# Reading a nanobody's interface with calmodulin

The target is calmodulin from Hexamita inflata, possibly just one domain of it: MGCSPSKVKPVISTAEIDLTQKDIDEMFKQLDVNGDTSISAAEVHSLVTSFGVTVNLKTIQILIYCADKSGDGTIQKKEMKHLVELILNIEKMQEEFSKAVDSDNENDVKIEEFEHMKNKLGWDIEVPKKNLNRIEFQELIMKYIQD

The starting binder is a nanobody: DVQLVESGGGLVQAGGSLRVSCAASGRPLFINTMGWFRQAPGKEREFVAAIRLGSGSTYYADSVKGRFTISRDSAKNTVYLQMNSLKPEDTAVYYCAARNIPRKKNPGLPEYYQYWGQGTQVTVSS

Predicted complex (target, then binder):
Amino acid sequence: MGCSPSKVKPVISTAEIDLTQKDIDEMFKQLDVNGDTSISAAEVHSLVTSFGVTVNLKTIQILIYCADKSGDGTIQKKEMKHLVELILNIEKMQEEFSKAVDSDNENDVKIEEFEHMKNKLGWDIEVPKKNLNRIEFQELIMKYIQD
Amino acid sequence: DVQLVESGGGLVQAGGSLRVSCAASGRPLFINTMGWFRQAPGKEREFVAAIRLGSGSTYYADSVKGRFTISRDSAKNTVYLQMNSLKPEDTAVYYCAARNIPRKKNPGLPEYYQYWGQGTQVTVSS
């Protein structure tokens, strides 16, 4: 249902993920500073930022929505693996954005570059009617992932 | 941010051994990979060894394989490089490097690493 990427296939493959249960345990230990066995939206933002991903509040809310099986607005340890995998997918999508804009030394991806990128990545989404900056690109993709 | 502190460098005779260490501190959420690079005067920085902290997998440059061993302290973010059968060609500043993104990339490339130490001098006399 929610967070089904039928139209936006993940760009990161399982073979690219370097994540063990020991890594998950350590991440959770560092994030759960008050020891209450859950992490908040602020701590999710810290994790995202540590991976070099710039996000807005809307993206953080979608990430929590997608990973939070209990529905209480926080992330439990058992949900951490899925959360990290979602974040790594976004990190790689930002890498793809950067490749697209670097080819012509601009900060925005042009409509034609977006169409090329979506076809290369196998995304079944509408081509936007304007150039997109990095945040607009992220918001567009997260909207499809949320659906 | 992550701070990396190397120690254990020094002067040693050819054929000797030396152990350098690197401790990570500060506020990383975790560290996925730690590695060692070295740079001799007038040369480019070259890969020496790396270890993935989760799996324990190790990687070595051909020039040090069989002579150097990278290992970790499982209780902390500290790695060691045991350097045996040292040669004058091993003389360099040795840099510790770290990455906290759990996505596979070639650990032998300097651009793979986000954090770098200040380096420790290793000098091997003939």

The site combines acidic target residues (Glu16, Asp18, Asp23, Glu26, Glu91, Glu95) with nonpolar ones (Leu19, Met27, Leu31, Leu47, Phe51, Leu88). Asp18 and Leu19 lie in a loop, the others in helices. The nanobody, numbered sequentially along its chain, approaches with all three CDR loops.

All structures and effects on binding here come from computer prediction, not laboratory measurement. Replacements are always in the binder, and each mutant is compared with the parent sequence, the best design so far.

## Pro28→Leu + Pro102→Ala

Would Pro28→Leu + Pro102→Ala be expected to raise or lower binding? Lower it sharply, most likely. In the parent, the backbone of CDR1's Pro28 hydrogen-bonds to target Gln30. Pro102, in CDR3, rests against target Leu19, Phe51 and Leu88 and forms a backbone hydrogen bond with target Asp18. The mutant has no reliable pose, perhaps because losing prolines loosens both loops.

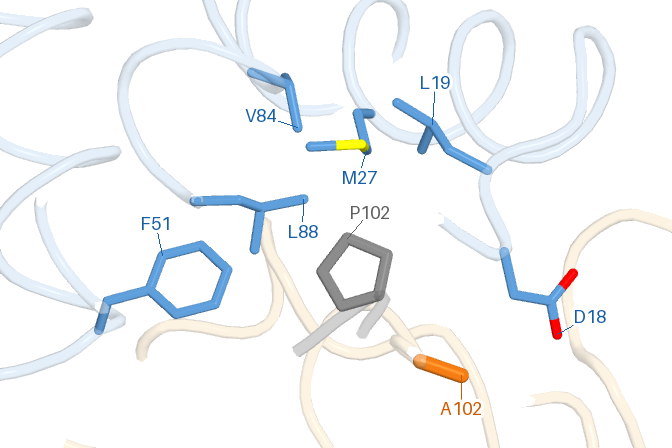
Pro102→Ala near target Asp18, Leu19, Phe51 and Leu88, with the old side chain gray, the new one orange and target residues blue. Dashes in these pictures mark polar contacts in a single prediction; the description keeps to bonds found in a majority of the models.

## Pro28→Ile + Pro102→Ala

Does Pro28→Ile + Pro102→Ala reduce the predicted hold on the target? Yes, greatly, and again no convincing complex emerges. A branched side chain at 28 offers no rescue. Suspicion falls on the shared alanine, which has less nonpolar surface than proline, although neither mutant isolates it.

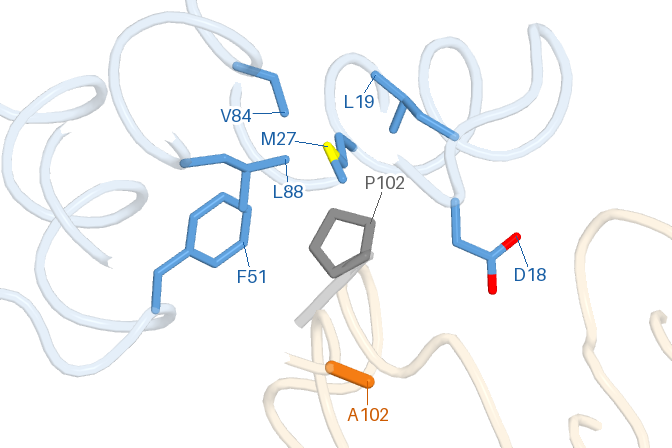
Pro102→Ala, laid onto the parent's pose, near target Leu19, Phe51 and Leu88.

## Pro28→His + Arg52→Tyr

Is the Pro28→His + Arg52→Tyr mutant predicted to bind less or more avidly? About equally. His28 only grazes target Gln30, without the former hydrogen bond. In CDR2, Tyr52 leans against target Asp18, where arginine formed a salt bridge. Both polar interactions appear dispensable in this parent, which we keep.

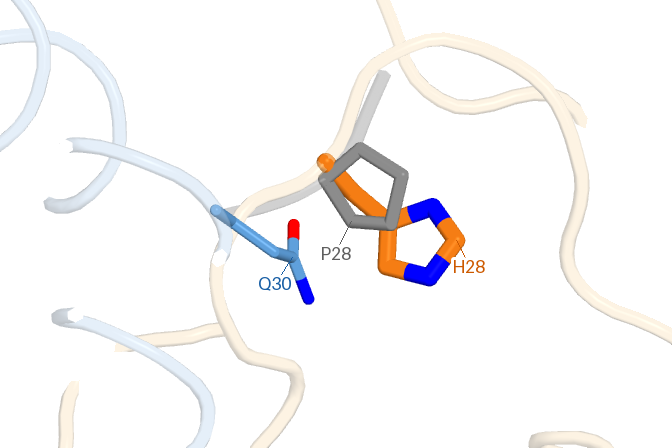
Pro28→His beside target Gln30.

## Leu29→Ser + Lys104→Ala

Tell me whether Leu29→Ser + Lys104→Ala gains or loses predicted affinity. It gains, and becomes the parent sequence. CDR1's Leu29 gives up a backbone hydrogen bond to target Gln30 and packing against target Leu31, Leu47 and Ser50. CDR3's Lys104 gives up its packing and backbone bond with target Glu16. Both smaller residues merely brush the surface.

Elsewhere, binder Phe30 gains contact with target Glu26 and Gln30, and binder Ile31 bonds to that glutamine through its backbone, while binder Asn32 and Arg103 lose some contacts. Trimming may let CDR1 settle more favorably, but the credit belongs to the pair.

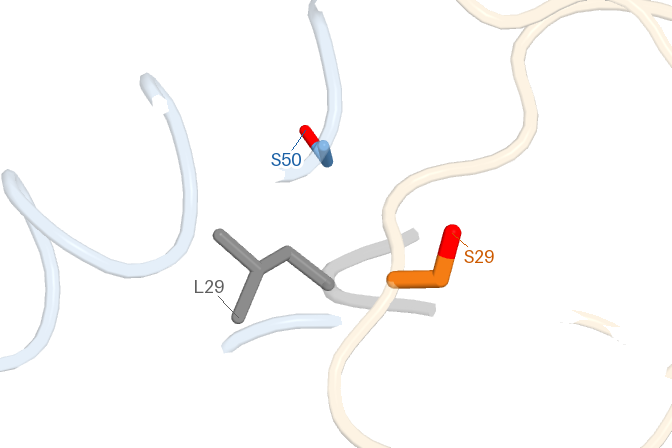
Leu29→Ser near target Ser50, with the old binder laid onto the new pose.

## Pro28→Leu + Arg52→Lys

Does Pro28→Leu + Arg52→Lys improve predicted binding? No, it is a severe regression, with no dependable pose. In this parent, Pro28 hardly reaches target Ser46, but Arg52 bridges to target Asp18 and Asp23 and hydrogen-bonds to the Asp18 backbone. Lysine keeps the charge without arginine's broad array of donors. That may matter, though Leu28 could also be responsible.

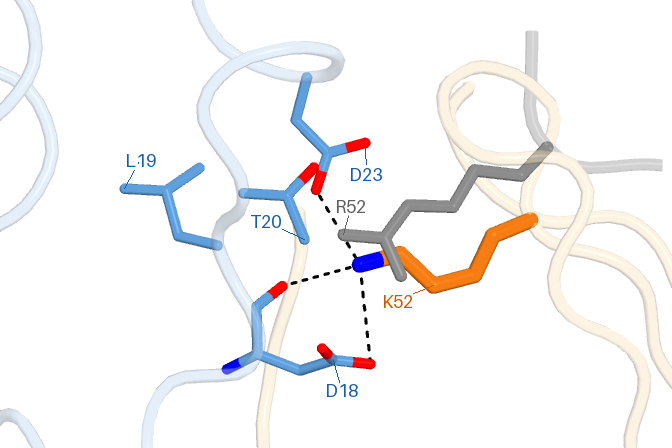
Arg52→Lys near target Asp18 and Asp23.

## Arg52→Asn + Ser55→Asp

Should we expect Arg52→Asn + Ser55→Asp to raise or lower binding? Lower it considerably, most likely, and the pose becomes uncertain. Asparagine cannot reproduce arginine's salt bridges, while aspartate puts negative charge where serine skimmed target Lys22 and Asp23. Together they plausibly leave CDR2 too negative for this patch.

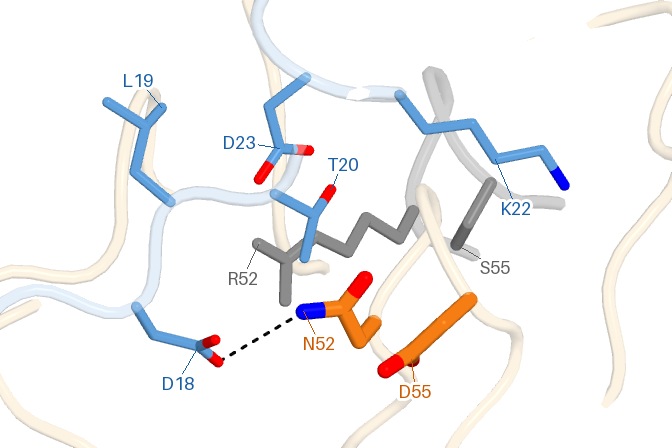
Arg52→Asn + Ser55→Asp near target Asp18, Lys22 and Asp23.

## Ser29→Leu + Asn32→Met

Does Ser29→Leu + Asn32→Met weaken the modelled hold? No, it is essentially unaffected, and the parent stays. The restored leucine only brushes target Glu26 and Gln30. CDR1's Met32 packs against target Asp23 and Met27, where asparagine made little contact. CDR3 gains contacts too, but binder Ile31 loses its hydrogen bond, and binder Leu53 and Arg72 let go of target Glu26. Gains and losses seem to cancel.

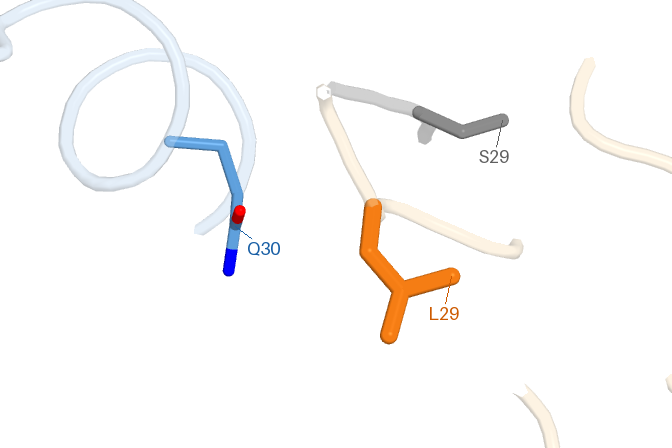
Ser29→Leu near target Gln30, with the old binder laid onto the new pose.

## Phe30→Asn + Asn32→Asp

Would you expect the Phe30→Asn + Asn32→Asp mutant to bind less or more avidly? Far less avidly, by prediction, with no credible pose. CDR1's Phe30 lies among target Glu26, Met27, Gln30, Leu47 and Phe51, a space that small, polar asparagine would fill poorly. Asp32 also brings negative charge near target Asp23. Either could account for the loss.

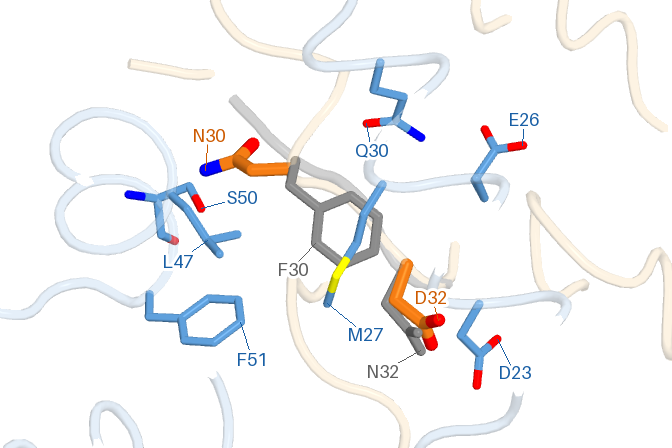
Phe30→Asn + Asn32→Asp, laid onto the parent's pose, near target Asp23, Met27, Leu47 and Phe51.

## Pro28→Leu + Pro102→Val

Does Pro28→Leu + Pro102→Val gain or lose computed affinity? It loses heavily and cannot be placed with confidence. Valine is nonpolar and near proline in size, but lacks the ring that may shape CDR3 against target Asp18 and Leu19. Leu28 again clouds the attribution.

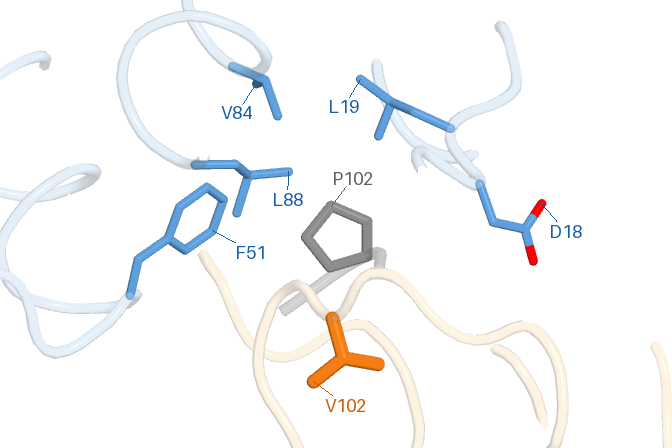
Pro102→Val, laid onto the parent's pose, near target Asp18, Leu19 and Phe51.

## Ser29→Leu + Pro102→Leu

Is Ser29→Leu + Pro102→Leu a predicted improvement? No, it is a large regression, without a trustworthy pose. Leu29 is tolerated alongside Met32, so position 102 is the likelier cause. Offering more nonpolar bulk to target Leu19, Phe51 and Leu88 apparently cannot substitute for proline's shape.

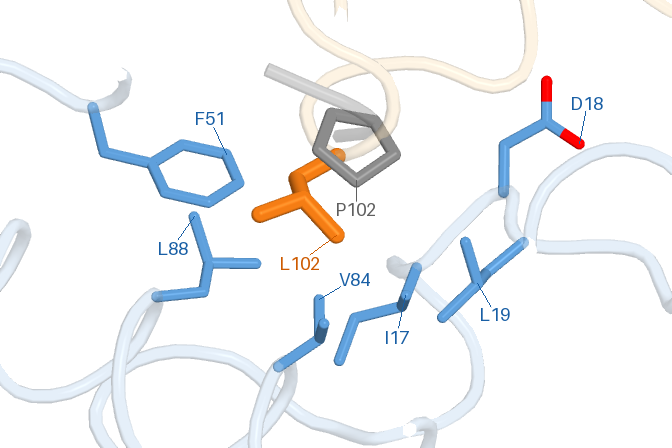
Pro102→Leu near target Leu19, Phe51 and Leu88.

## Arg52→Lys + Gly54→Tyr

Would Arg52→Lys + Gly54→Tyr be expected to raise or lower binding? Lower it, most likely, so the parent stays. Lys52 keeps the salt bridge to target Asp18 but loses the bonds to that residue's backbone and to target Asp23. Tyr54 covers target Lys22, Asp23 and Glu26, which glycine only skimmed. Meanwhile, binder Phe30 and Leu53 leave target Glu26, and binder Ile31 loses its hydrogen bond. The new packing seems insufficient compensation, though lysine at 52 is evidently compatible with a modelled complex.

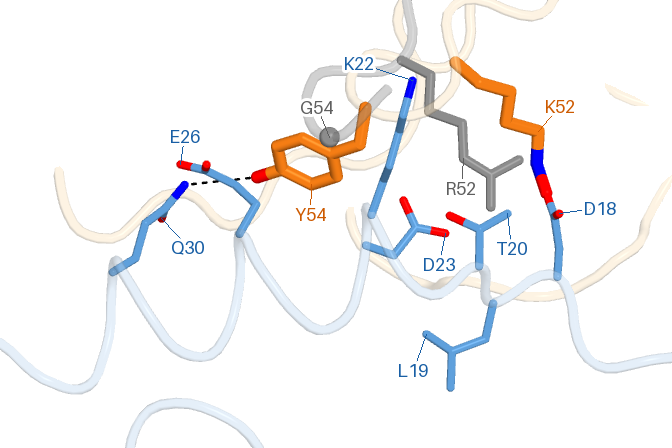
Arg52→Lys + Gly54→Tyr near target Asp18, Lys22, Asp23 and Glu26.

## Asn100→Ser + Pro102→Ala

Does Asn100→Ser + Pro102→Ala loosen the predicted grip? Yes, drastically, and no firm pose remains. CDR3's Asn100 hydrogen-bonds to the backbone of target Ser50, which the shorter serine may not reach. Alanine again removes the ring from its nonpolar seat, this time with CDR1 untouched.

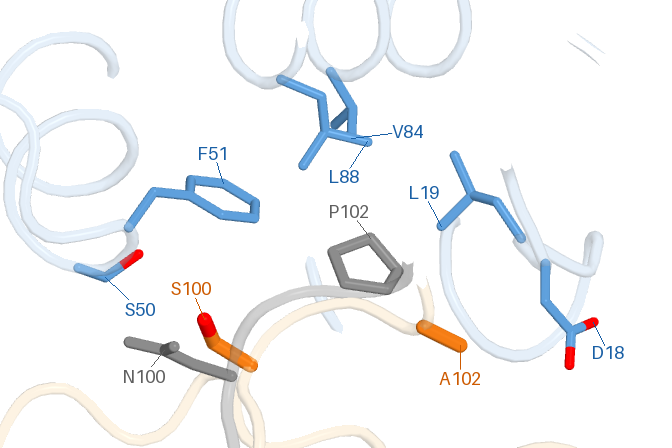
Asn100→Ser + Pro102→Ala near target Leu19, Ser50 and Phe51.

## Pro28→Phe + Asn100→Ser

Is the Pro28→Phe + Asn100→Ser mutant predicted to bind less or more avidly? Much more avidly, and it becomes the parent sequence. Where proline scarcely met target Ser46, Phe28 forms a backbone hydrogen bond to it and packs against target Val33. Ser100 trades the hydrogen bond for packing against target Ser50. Binder Phe30 adds target Leu31, binder Ile101 adds target Leu88, and binder Arg103 bridges to target Glu16 while leaving target Ile12.

The aromatic ring plausibly extends the nonpolar interface, though neither replacement is tested alone. Ser100's presence here also points to Ala102 as the previous mutant's problem.

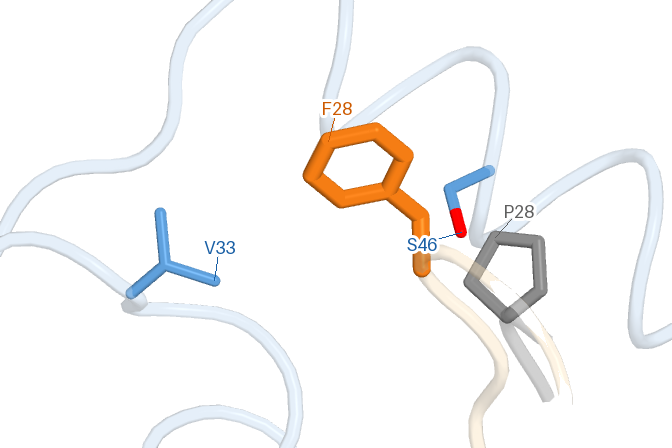
Pro28→Phe beside target Val33 and Ser46.

## Phe30→Leu + Arg103→Thr

Tell me whether Phe30→Leu + Arg103→Thr gains or loses modelled affinity. It loses a great deal, with no reliable complex. Leucine lacks the broad ring that lies against target Met27, Leu31, Leu47 and Phe51. Threonine cannot supply the salt bridges from CDR3's Arg103 to target Glu16, Glu91 and Glu95. Removing the like charge near target Lys92 apparently cannot offset these changes.

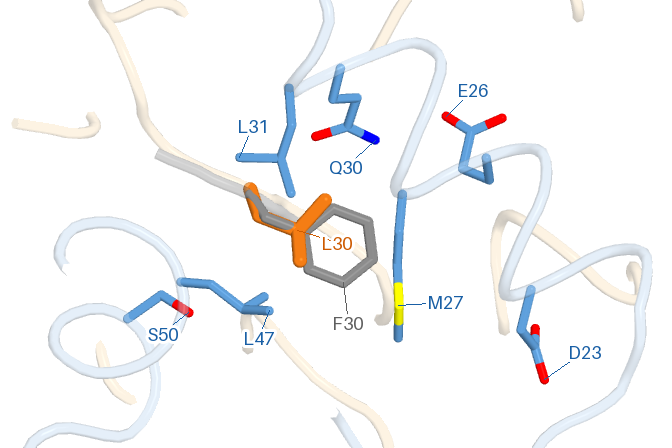
Phe30→Leu near target Met27, Leu31 and Leu47.

## Phe30→Asn + Pro102→Leu

Does Phe30→Asn + Pro102→Leu improve predicted binding? No, it regresses steeply and lacks a convincing pose. Both original rings rest against target Phe51, so the pair probably disrupts the nonpolar center from both CDR1 and CDR3.

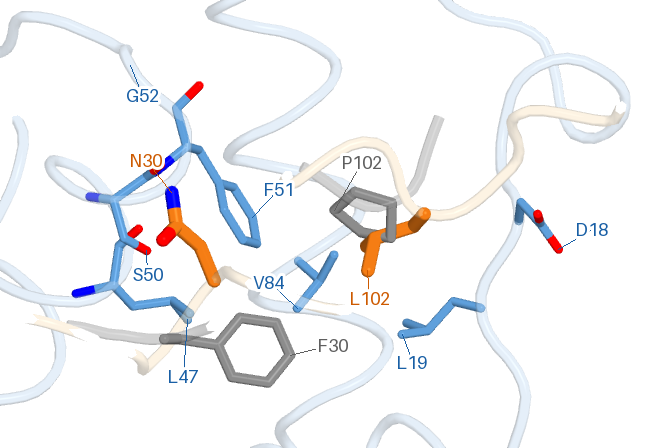
Phe30→Asn + Pro102→Leu, laid onto the parent's pose, near target Leu19, Leu47 and Phe51.

## Ile31→Phe + Gly54→Ala

Should we expect Ile31→Phe + Gly54→Ala to raise or lower binding? Lower it, most likely. Ile31's backbone bond to target Gln30 disappears, Phe31 finds no steady contact, and Ala54 only grazes target Thr20, Lys22 and Asp23. Binder Ser29 and Asn32 gain hydrogen bonds, but binder Phe30 shifts toward target Asp23 and away from target Gln30, Leu31 and Leu47. Unseating that ring may explain the decline.

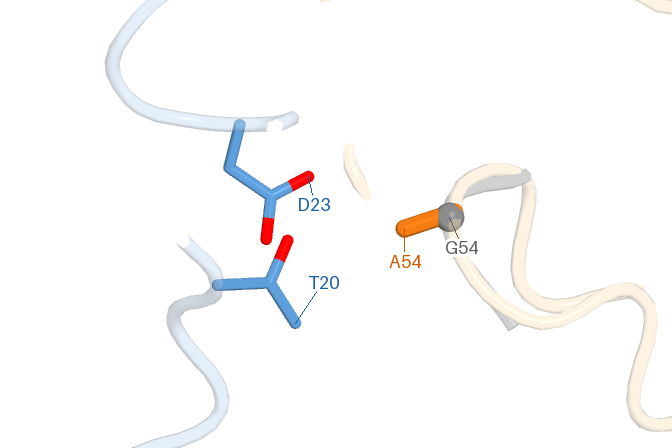
Gly54→Ala near target Thr20 and Asp23, with the old binder laid onto the new pose.

## What this target wants from a binder

The best design carries Pro28→Phe + Leu29→Ser + Asn100→Ser + Lys104→Ala and is predicted to bind far better than the start, with a confidently modelled interface: DVQLVESGGGLVQAGGSLRVSCAASGRFSFINTMGWFRQAPGKEREFVAAIRLGSGSTYYADSVKGRFTISRDSAKNTVYLQMNSLKPEDTAVYYCAARSIPRAKNPGLPEYYQYWGQGTQVTVSS

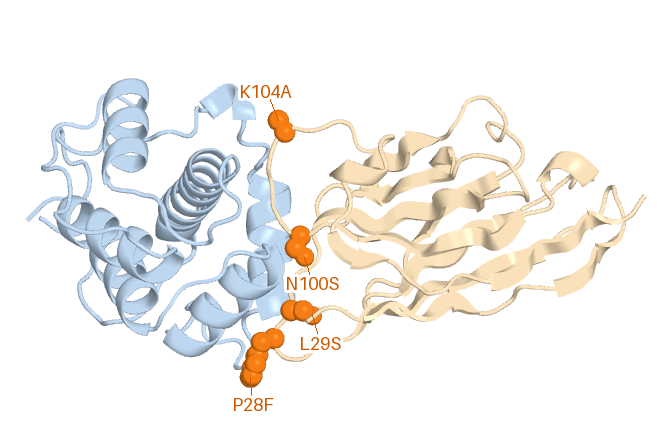
The final complex, with the target pale blue, the binder pale orange and the side chains that differ from the start as orange spheres.

The predictions favor a nonpolar center: binder Phe30 against target Met27, Leu31, Leu47 and Phe51, extended by binder Phe28 on target Val33, with binder Ile101 and Pro102 against target Phe51 and Leu88. Around it they favor arginines facing acids: binder Arg52 at target Asp18 and Asp23, framework Arg72 at target Glu26, and binder Arg103 at target Glu16, Glu91 and Glu95.

Small side chains suit binder positions 29, 100 and 104, although leucine can be tolerated at 29. Backbone bonds need no large side chain: in the final model, binder Ala104 bonds to target Glu16, as binder Ile31 does to target Gln30.

The predictions argue against replacing Pro102 or Phe30, enlarging Gly54, putting leucine at 28, or adding acidic residues near target Asp23. Since every replacement comes with a partner, these preferences are inferences, best supported for Pro102.